Reshaping a minibinder against a phage tail assembly chaperone

The starting design was an 89-residue helical minibinder that laid its third helix across the helices and neighbouring strands of its target, a phage tail assembly chaperone from Eubacteriales. All structures and binding effects here were estimated by computation and would need confirming at the bench.

Target sequence: MSNLSAFMRANVQQIENHKYVASPRIRGEDGKPVEWEICCISADEYARIRSSCIRQVPVPGKKNQFATQVDTYAFQTKVCARCTVFPDLNDAALQNDWGVVKPEELLGKLLIGGEFDDYVTEVFQHNGFKTDDELVEEAKN

Starting design: DNDDEEELEEEILRFFEEAVRNGEILNYRELMRAMKKMVRKRAKKKGKKMSEEEIKRQARRALIKFFIFRQLYMVVFEEELFQEAKRSQ

Co-folded model of the target and the binder:
Amino acid sequence: MSNLSAFMRANVQQIENHKYVASPRIRGEDGKPVEWEICCISADEYARIRSSCIRQVPVPGKKNQFATQVDTYAFQTKVCARCTVFPDLNDAALQNDWGVVKPEELLGKLLIGGEFDDYVTEVFQHNGFKTDDELVEEAKN
Amino acid sequence: DNDDEEELEEEILRFFEEAVRNGEILNYRELMRAMKKMVRKRAKKKGKKMSEEEIKRQARRALIKFFIFRQLYMVVFEEELFQEAKRSQ
């Protein structure tokens, strides 16, 4: 009946979580690399994370003047950590083992530089940030 | 390796800043071409041989970094440009 029923939470198709091997060094008991699980987040949650990584700081010696400070690494790690369904980066025993207290800190310890950059790419692509490969494929179709 | 990745990120940020300052709007094809050029240039500087597949992979990483920088830095660079224009008056 309602022309708005398509927008009801129960009727909006959910995007399936994405399985991804983030590191070949992290293996299960069967000796195979563990698959990580990545979800999507809403635009408003994405925006809240972005805002938490941008600060207005006073300009020394300038009354009522502010400069914008941006923390790019924090943004990447917070988005990736929030989108990580498995492993549970909020697990206290795991965090304690790595000597960290935040899930984004744990992520930065678990993955080495190249693995982290690849993980950022996978998370952001799964959240709708398309790359050139998709554009080239679309043009051919 | 980590220093190399940081240098590439700085180059991507400078590329974004220049585009904002010049008022350039680049489509995805133009962006990917620029990212591949950056990757090839850095590989040549380091004496590394990279397959076209690896160049494409690294360019995809760079493109995601560019989008992240756009999300975070657009206001910063536009404000800097506005302040510079004010001071030259």

Along that helix, the binder's I64, I68 and L72 covered a largely hydrophobic stretch running from the target's F124 past F75 to I54 and V70. Nearby, the binder's R61 and K65 formed salt bridges with the target's D118 and D117, respectively. Each mutant was built on the best design so far, which we will call the working design.

We began with K56R+L72V. The binder's K56 had no lasting contact with the target, while its L72 rested against the target's I54, V70, T72 and F75. This mutant ranked far worse than the start, and could not be placed reliably on the target. The shorter valine may have left the hydrophobic patch underfilled, although the two substitutions were not tested separately.

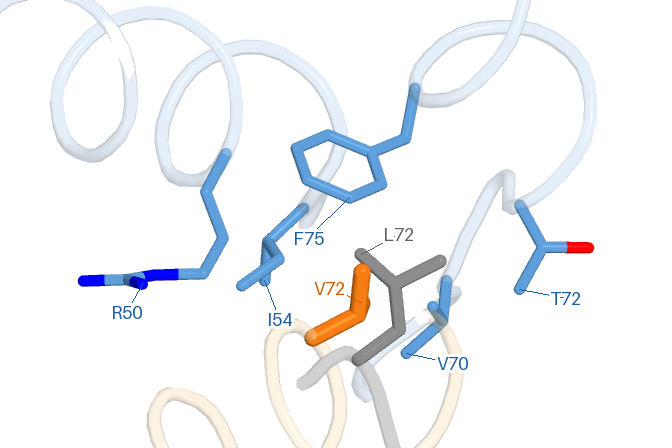
L72V beside the target's I54, V70, T72 and F75, with the old side chain gray, the new one orange and target residues blue. Here and below, any dashes link polar atoms that lie close in one sampled model; the text follows the consensus of the predictions, so the two can differ.

I68R changed the binder's isoleucine that lay against the target's F75, Q76 and F124. It scored far below the start, with no dependable binding mode predicted. A long, charged side chain was probably costly to bury between aromatic rings.

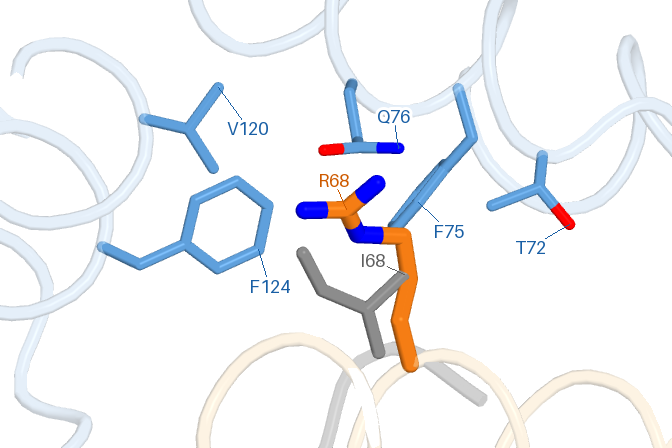
I68R, laid onto the earlier design's pose, near the target's F75, Q76 and F124.

I68L+L72W altered both of those binder positions, which shared the target's F75. Again the ranking was far worse, and the model gave no trustworthy placement. Both new residues were hydrophobic, suggesting that shape mattered too, though this pair could not show which was responsible.

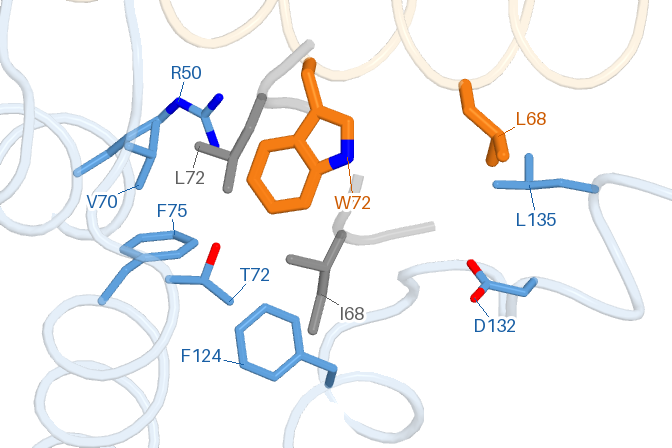
I68L+L72W with the target's V70, T72, F75 and F124.

R61Y replaced the binder's arginine that bridged to the target's D118, leaned on D117 and hydrogen-bonded to the backbone of G114. The mutant scored far below the start, and its position on the target was uncertain. Tyrosine cannot form a salt bridge, so this acidic patch had likely lost a useful partner.

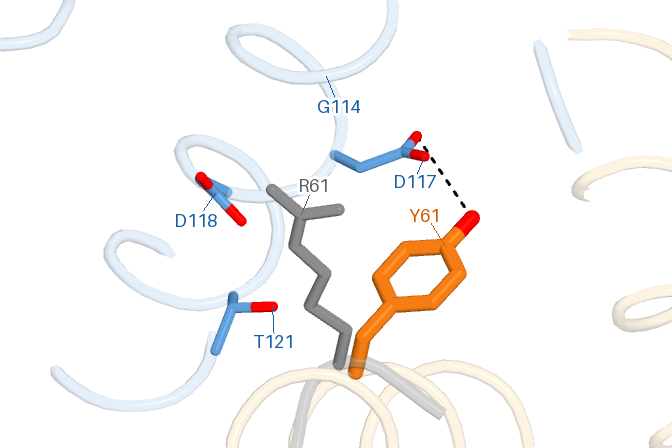
R61Y near the target's G114, D117 and D118.

Next came K65Q+F67Y. Besides its salt bridge to the target's D117, the binder's K65 hydrogen-bonded to the target's Q76, and the binder's F67 lay against the target's F129. The pair ranked better and became the working design. Glutamine kept the bond to Q76 but gave up the salt bridge. Tyrosine kept the contact with F129 and added a hydrogen bond to the backbone of the target's K130, while the binder's F69 lost contact with the target's T72. The new bond was a plausible source of the gain, but this mutant alone could not divide the credit.

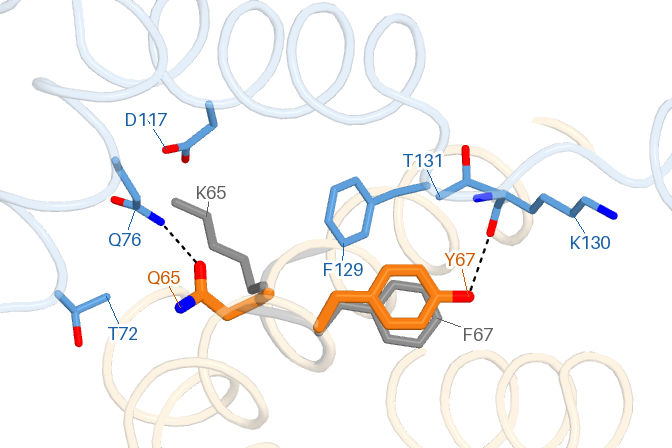
K65Q+F67Y with the target's Q76, D117, F129 and K130.

Q71A shortened a binder glutamine that rested on the target's Y46 and hydrogen-bonded to R50. It scored above the working design and was carried forward. Alanine made only glancing contact with either residue, so the contacts did not explain the gain. Perhaps its preference for helices helped, or the glutamine's bond had not repaid the cost of immobilizing and partly burying a polar side chain.

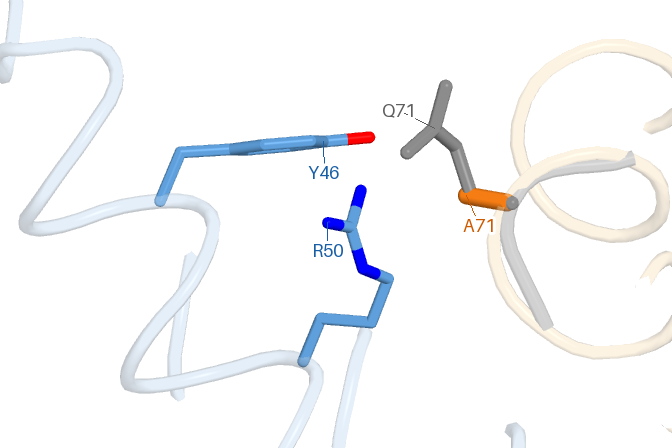
Q71A beside the target's Y46 and R50.

In S51T+I64V, the binder's S51 was a loop residue with no regular target contact, and its I64 sat against the target's T121, F124 and T131. The mutant ranked about level with the working design and was not kept. Threonine also stayed clear of the target. Valine held on to T121 and F124 and exchanged T131 for V120, which may have been an even trade.

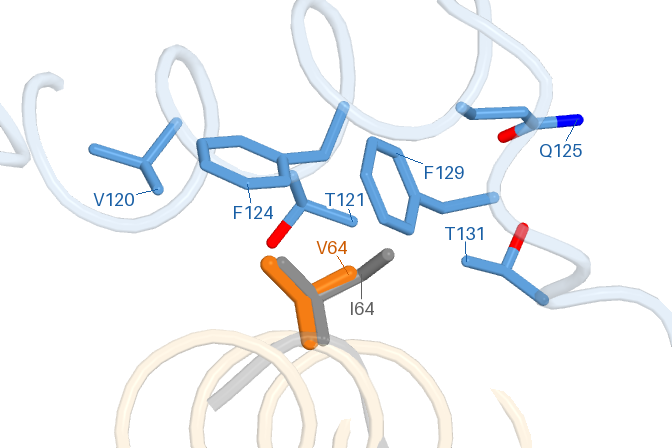
I64V among the target's V120, T121, F124 and T131.

Y28V took us to the binder's second helix, where the tyrosine lay against the target's K130 and D133 in the working design. The mutant ranked better, and valine joined the substitutions carried forward. It touched the target's K130 and T131, and the binder's Y67 now also packed against K130. A smaller side chain may have let this target loop settle more snugly against the binder.

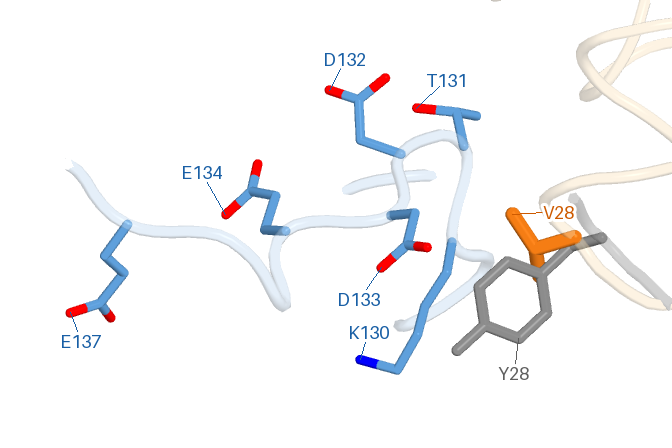
Y28V near the target's K130, T131 and D133.

Q65N+A71Q shortened the binder's glutamine that bonded to the target's Q76, and restored glutamine where alanine only grazed the target's Y46, R50 and F75. This combination scored far below the working design. Asparagine, one carbon shorter, scarcely reached Q76, and the binder's Y67 stopped packing against the target's K130. The binder's Q71 regained its contact with Y46 and its bond to R50, but it had already ranked worse than alanine with those same contacts. Both substitutions may therefore have contributed.

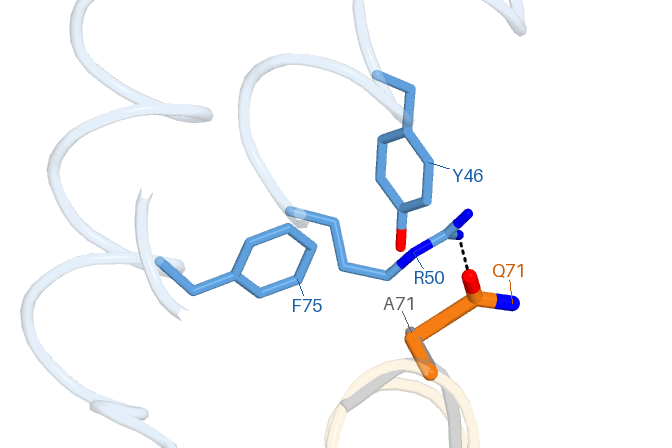
A71Q with the target's Y46, R50 and F75.

V76I enlarged the binder's valine that rested on T68, in a strand of the target. The ranking was essentially unchanged, so valine stayed. Isoleucine touched the same threonine, and its extra carbon apparently found nothing more to do.

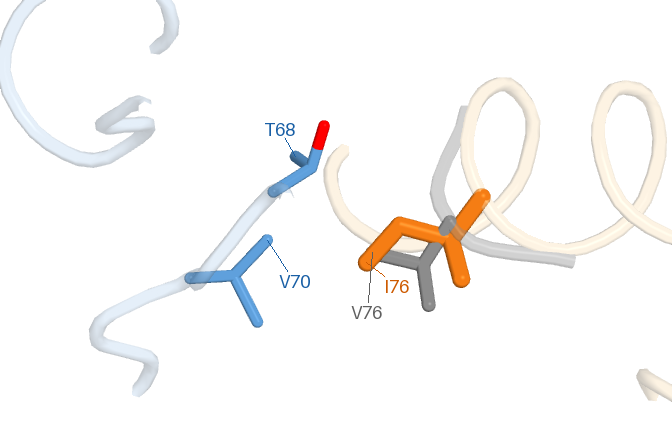
V76I beside the target's T68 and V70.

A19L lay in the binder's first helix, where alanine had no persistent contact with the target. It scored about the same as the working design and was set aside. Leucine did not engage the target either, which probably explained the indifference, although the binder's Y67 lost its packing against the target's K130.

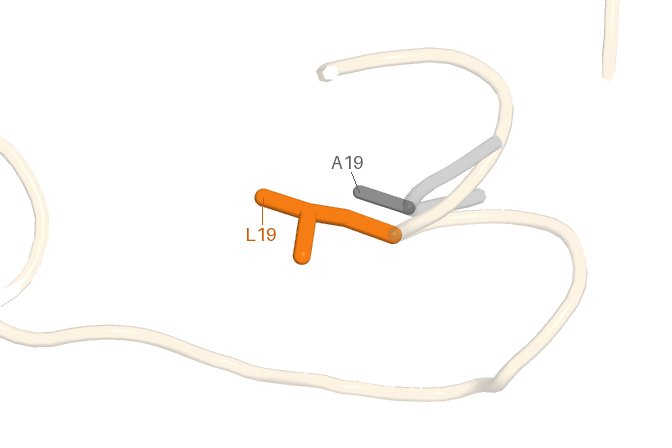
A19L, with no target residue close enough to be drawn.

I64V was then tried alone, trimming the binder's isoleucine against the target's T121, F124 and T131. It ranked neither better nor worse to any clear degree, and isoleucine was retained. As before, valine touched V120, T121 and F124, so this site seemed to accept either branched hydrophobic residue.

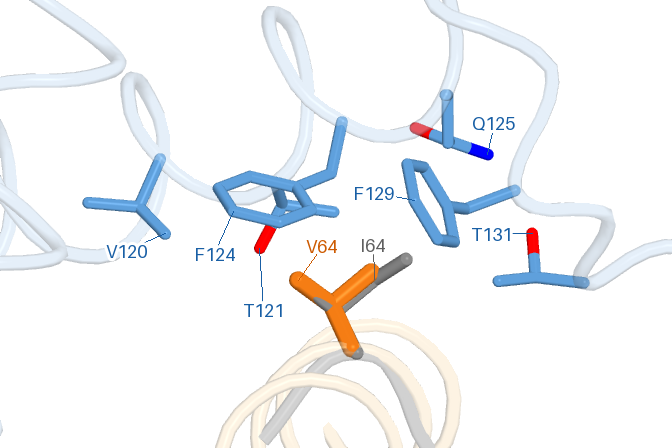
I64V with the target's V120, T121, F124 and T131.

L72K put lysine in place of the binder's leucine on the target's I54, V70, T72 and F75. Its score fell far below the working design's, and no convincing arrangement of the complex emerged. The mostly nonpolar patch presumably offered little to compensate a buried charge.

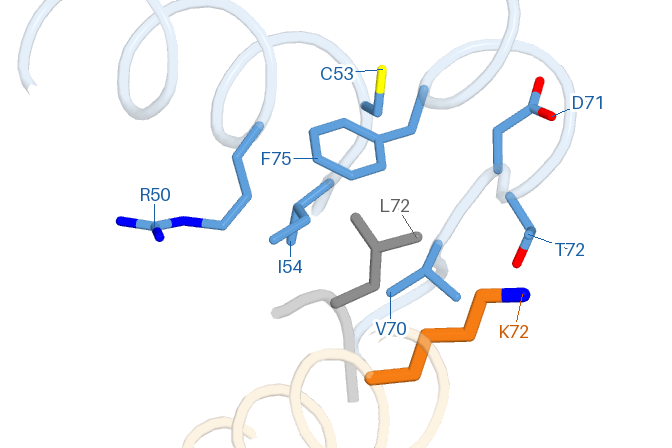
L72K, laid onto the earlier design's pose, near the target's I54, V70, T72 and F75.

L72W, now by itself, offered the same patch a large aromatic ring in place of leucine. This too ranked far worse and left the binder without a reliable placement. Tryptophan was probably too bulky. Together with the lysine and valine mutants, it suggested a site selective for both size and nonpolar character.

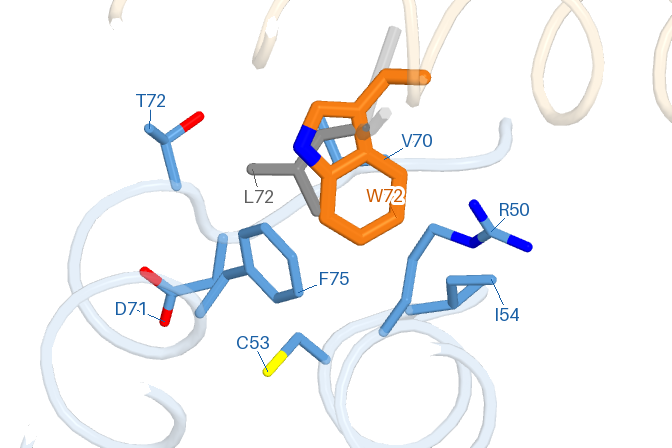
L72W among the target's I54, V70, T72 and F75.

E11S removed a negative charge from the binder's first helix, at a position with no sustained target contact. The mutant scored on a par with the working design and was not adopted. Serine likewise stayed out of the interface, so there was presumably little to gain or lose.

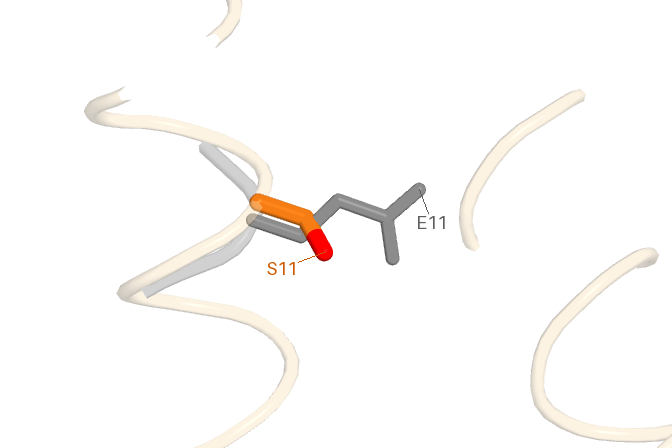
E11S, with no target residue near enough to be shown.

I68L on its own swapped the binder's isoleucine against the target's F75, Q76 and F124 for its isomer. It ranked far worse than the working design. Yet leucine touched those same residues, so the contacts did not account for the drop. Leucine branches one carbon farther from the backbone, and that shape may have fitted less well between the rings.

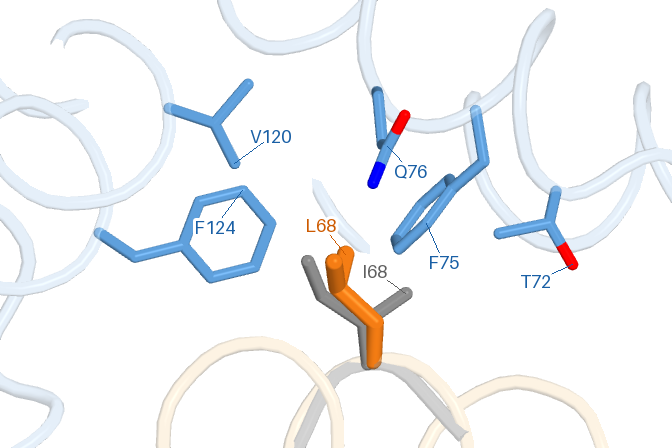
I68L with the target's F75, Q76 and F124.

Y67F removed the hydroxyl from the binder's tyrosine, which packed against the target's F129 and K130 and hydrogen-bonded to the K130 backbone. The mutant scored below the working design, so tyrosine remained. Phenylalanine kept only the contact with F129, and the binder's V28 also lost touch with K130. This reversal isolated the tyrosine's contribution and suggested that its hydroxyl helped secure the target loop. It did not tell us whether K65Q had helped as well.

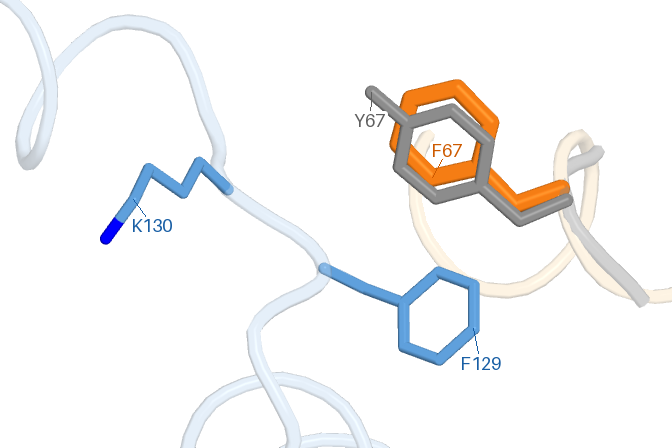
Y67F beside the target's F129 and K130.

The best design overall was therefore Y28V+K65Q+F67Y+Q71A. It ranked far better than the start, and its interface was predicted with confidence.

Final design: DNDDEEELEEEILRFFEEAVRNGEILNVRELMRAMKKMVRKRAKKKGKKMSEEEIKRQARRALIQFYIFRALYMVVFEEELFQEAKRSQ

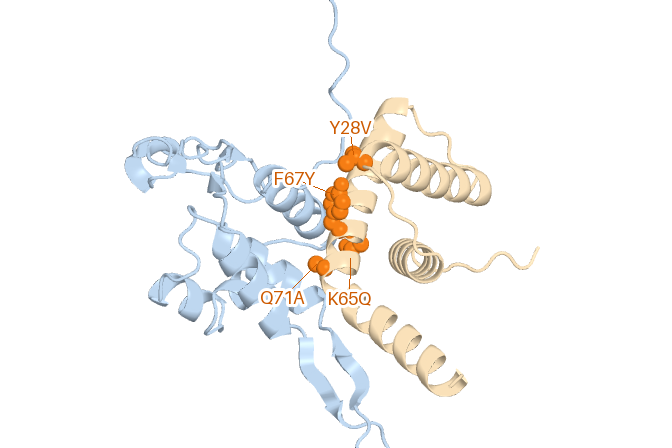
The final complex, with the target pale blue, the binder pale orange and the side chains that differ from the start as orange spheres.

So what did this target want? Above all, the predictions favored closely fitting aliphatic side chains on the binder's third helix: isoleucine at 68 against the target's F75 and F124, and leucine at 72 against its I54, V70, T72 and F75. Binder positions 64 and 76 were more forgiving, each accepting isoleucine or valine.

Around that core, the predictions favored the binder's R61 facing the target's acidic D118, and its Y67 bonding to the backbone of the target's K130, with a compact valine at binder position 28 beside the same loop. Alanine was preferred to glutamine at binder position 71. Glutamine at 65 had the reach to bond with the target's Q76, though its own benefit was never isolated.

The predictions argued against charge or altered shape at binder positions 68 and 72, against trading R61 for tyrosine, and against removing the hydroxyl of Y67. The substitutions at binder positions 11, 19 and 51, away from the interface, brought no predicted gain.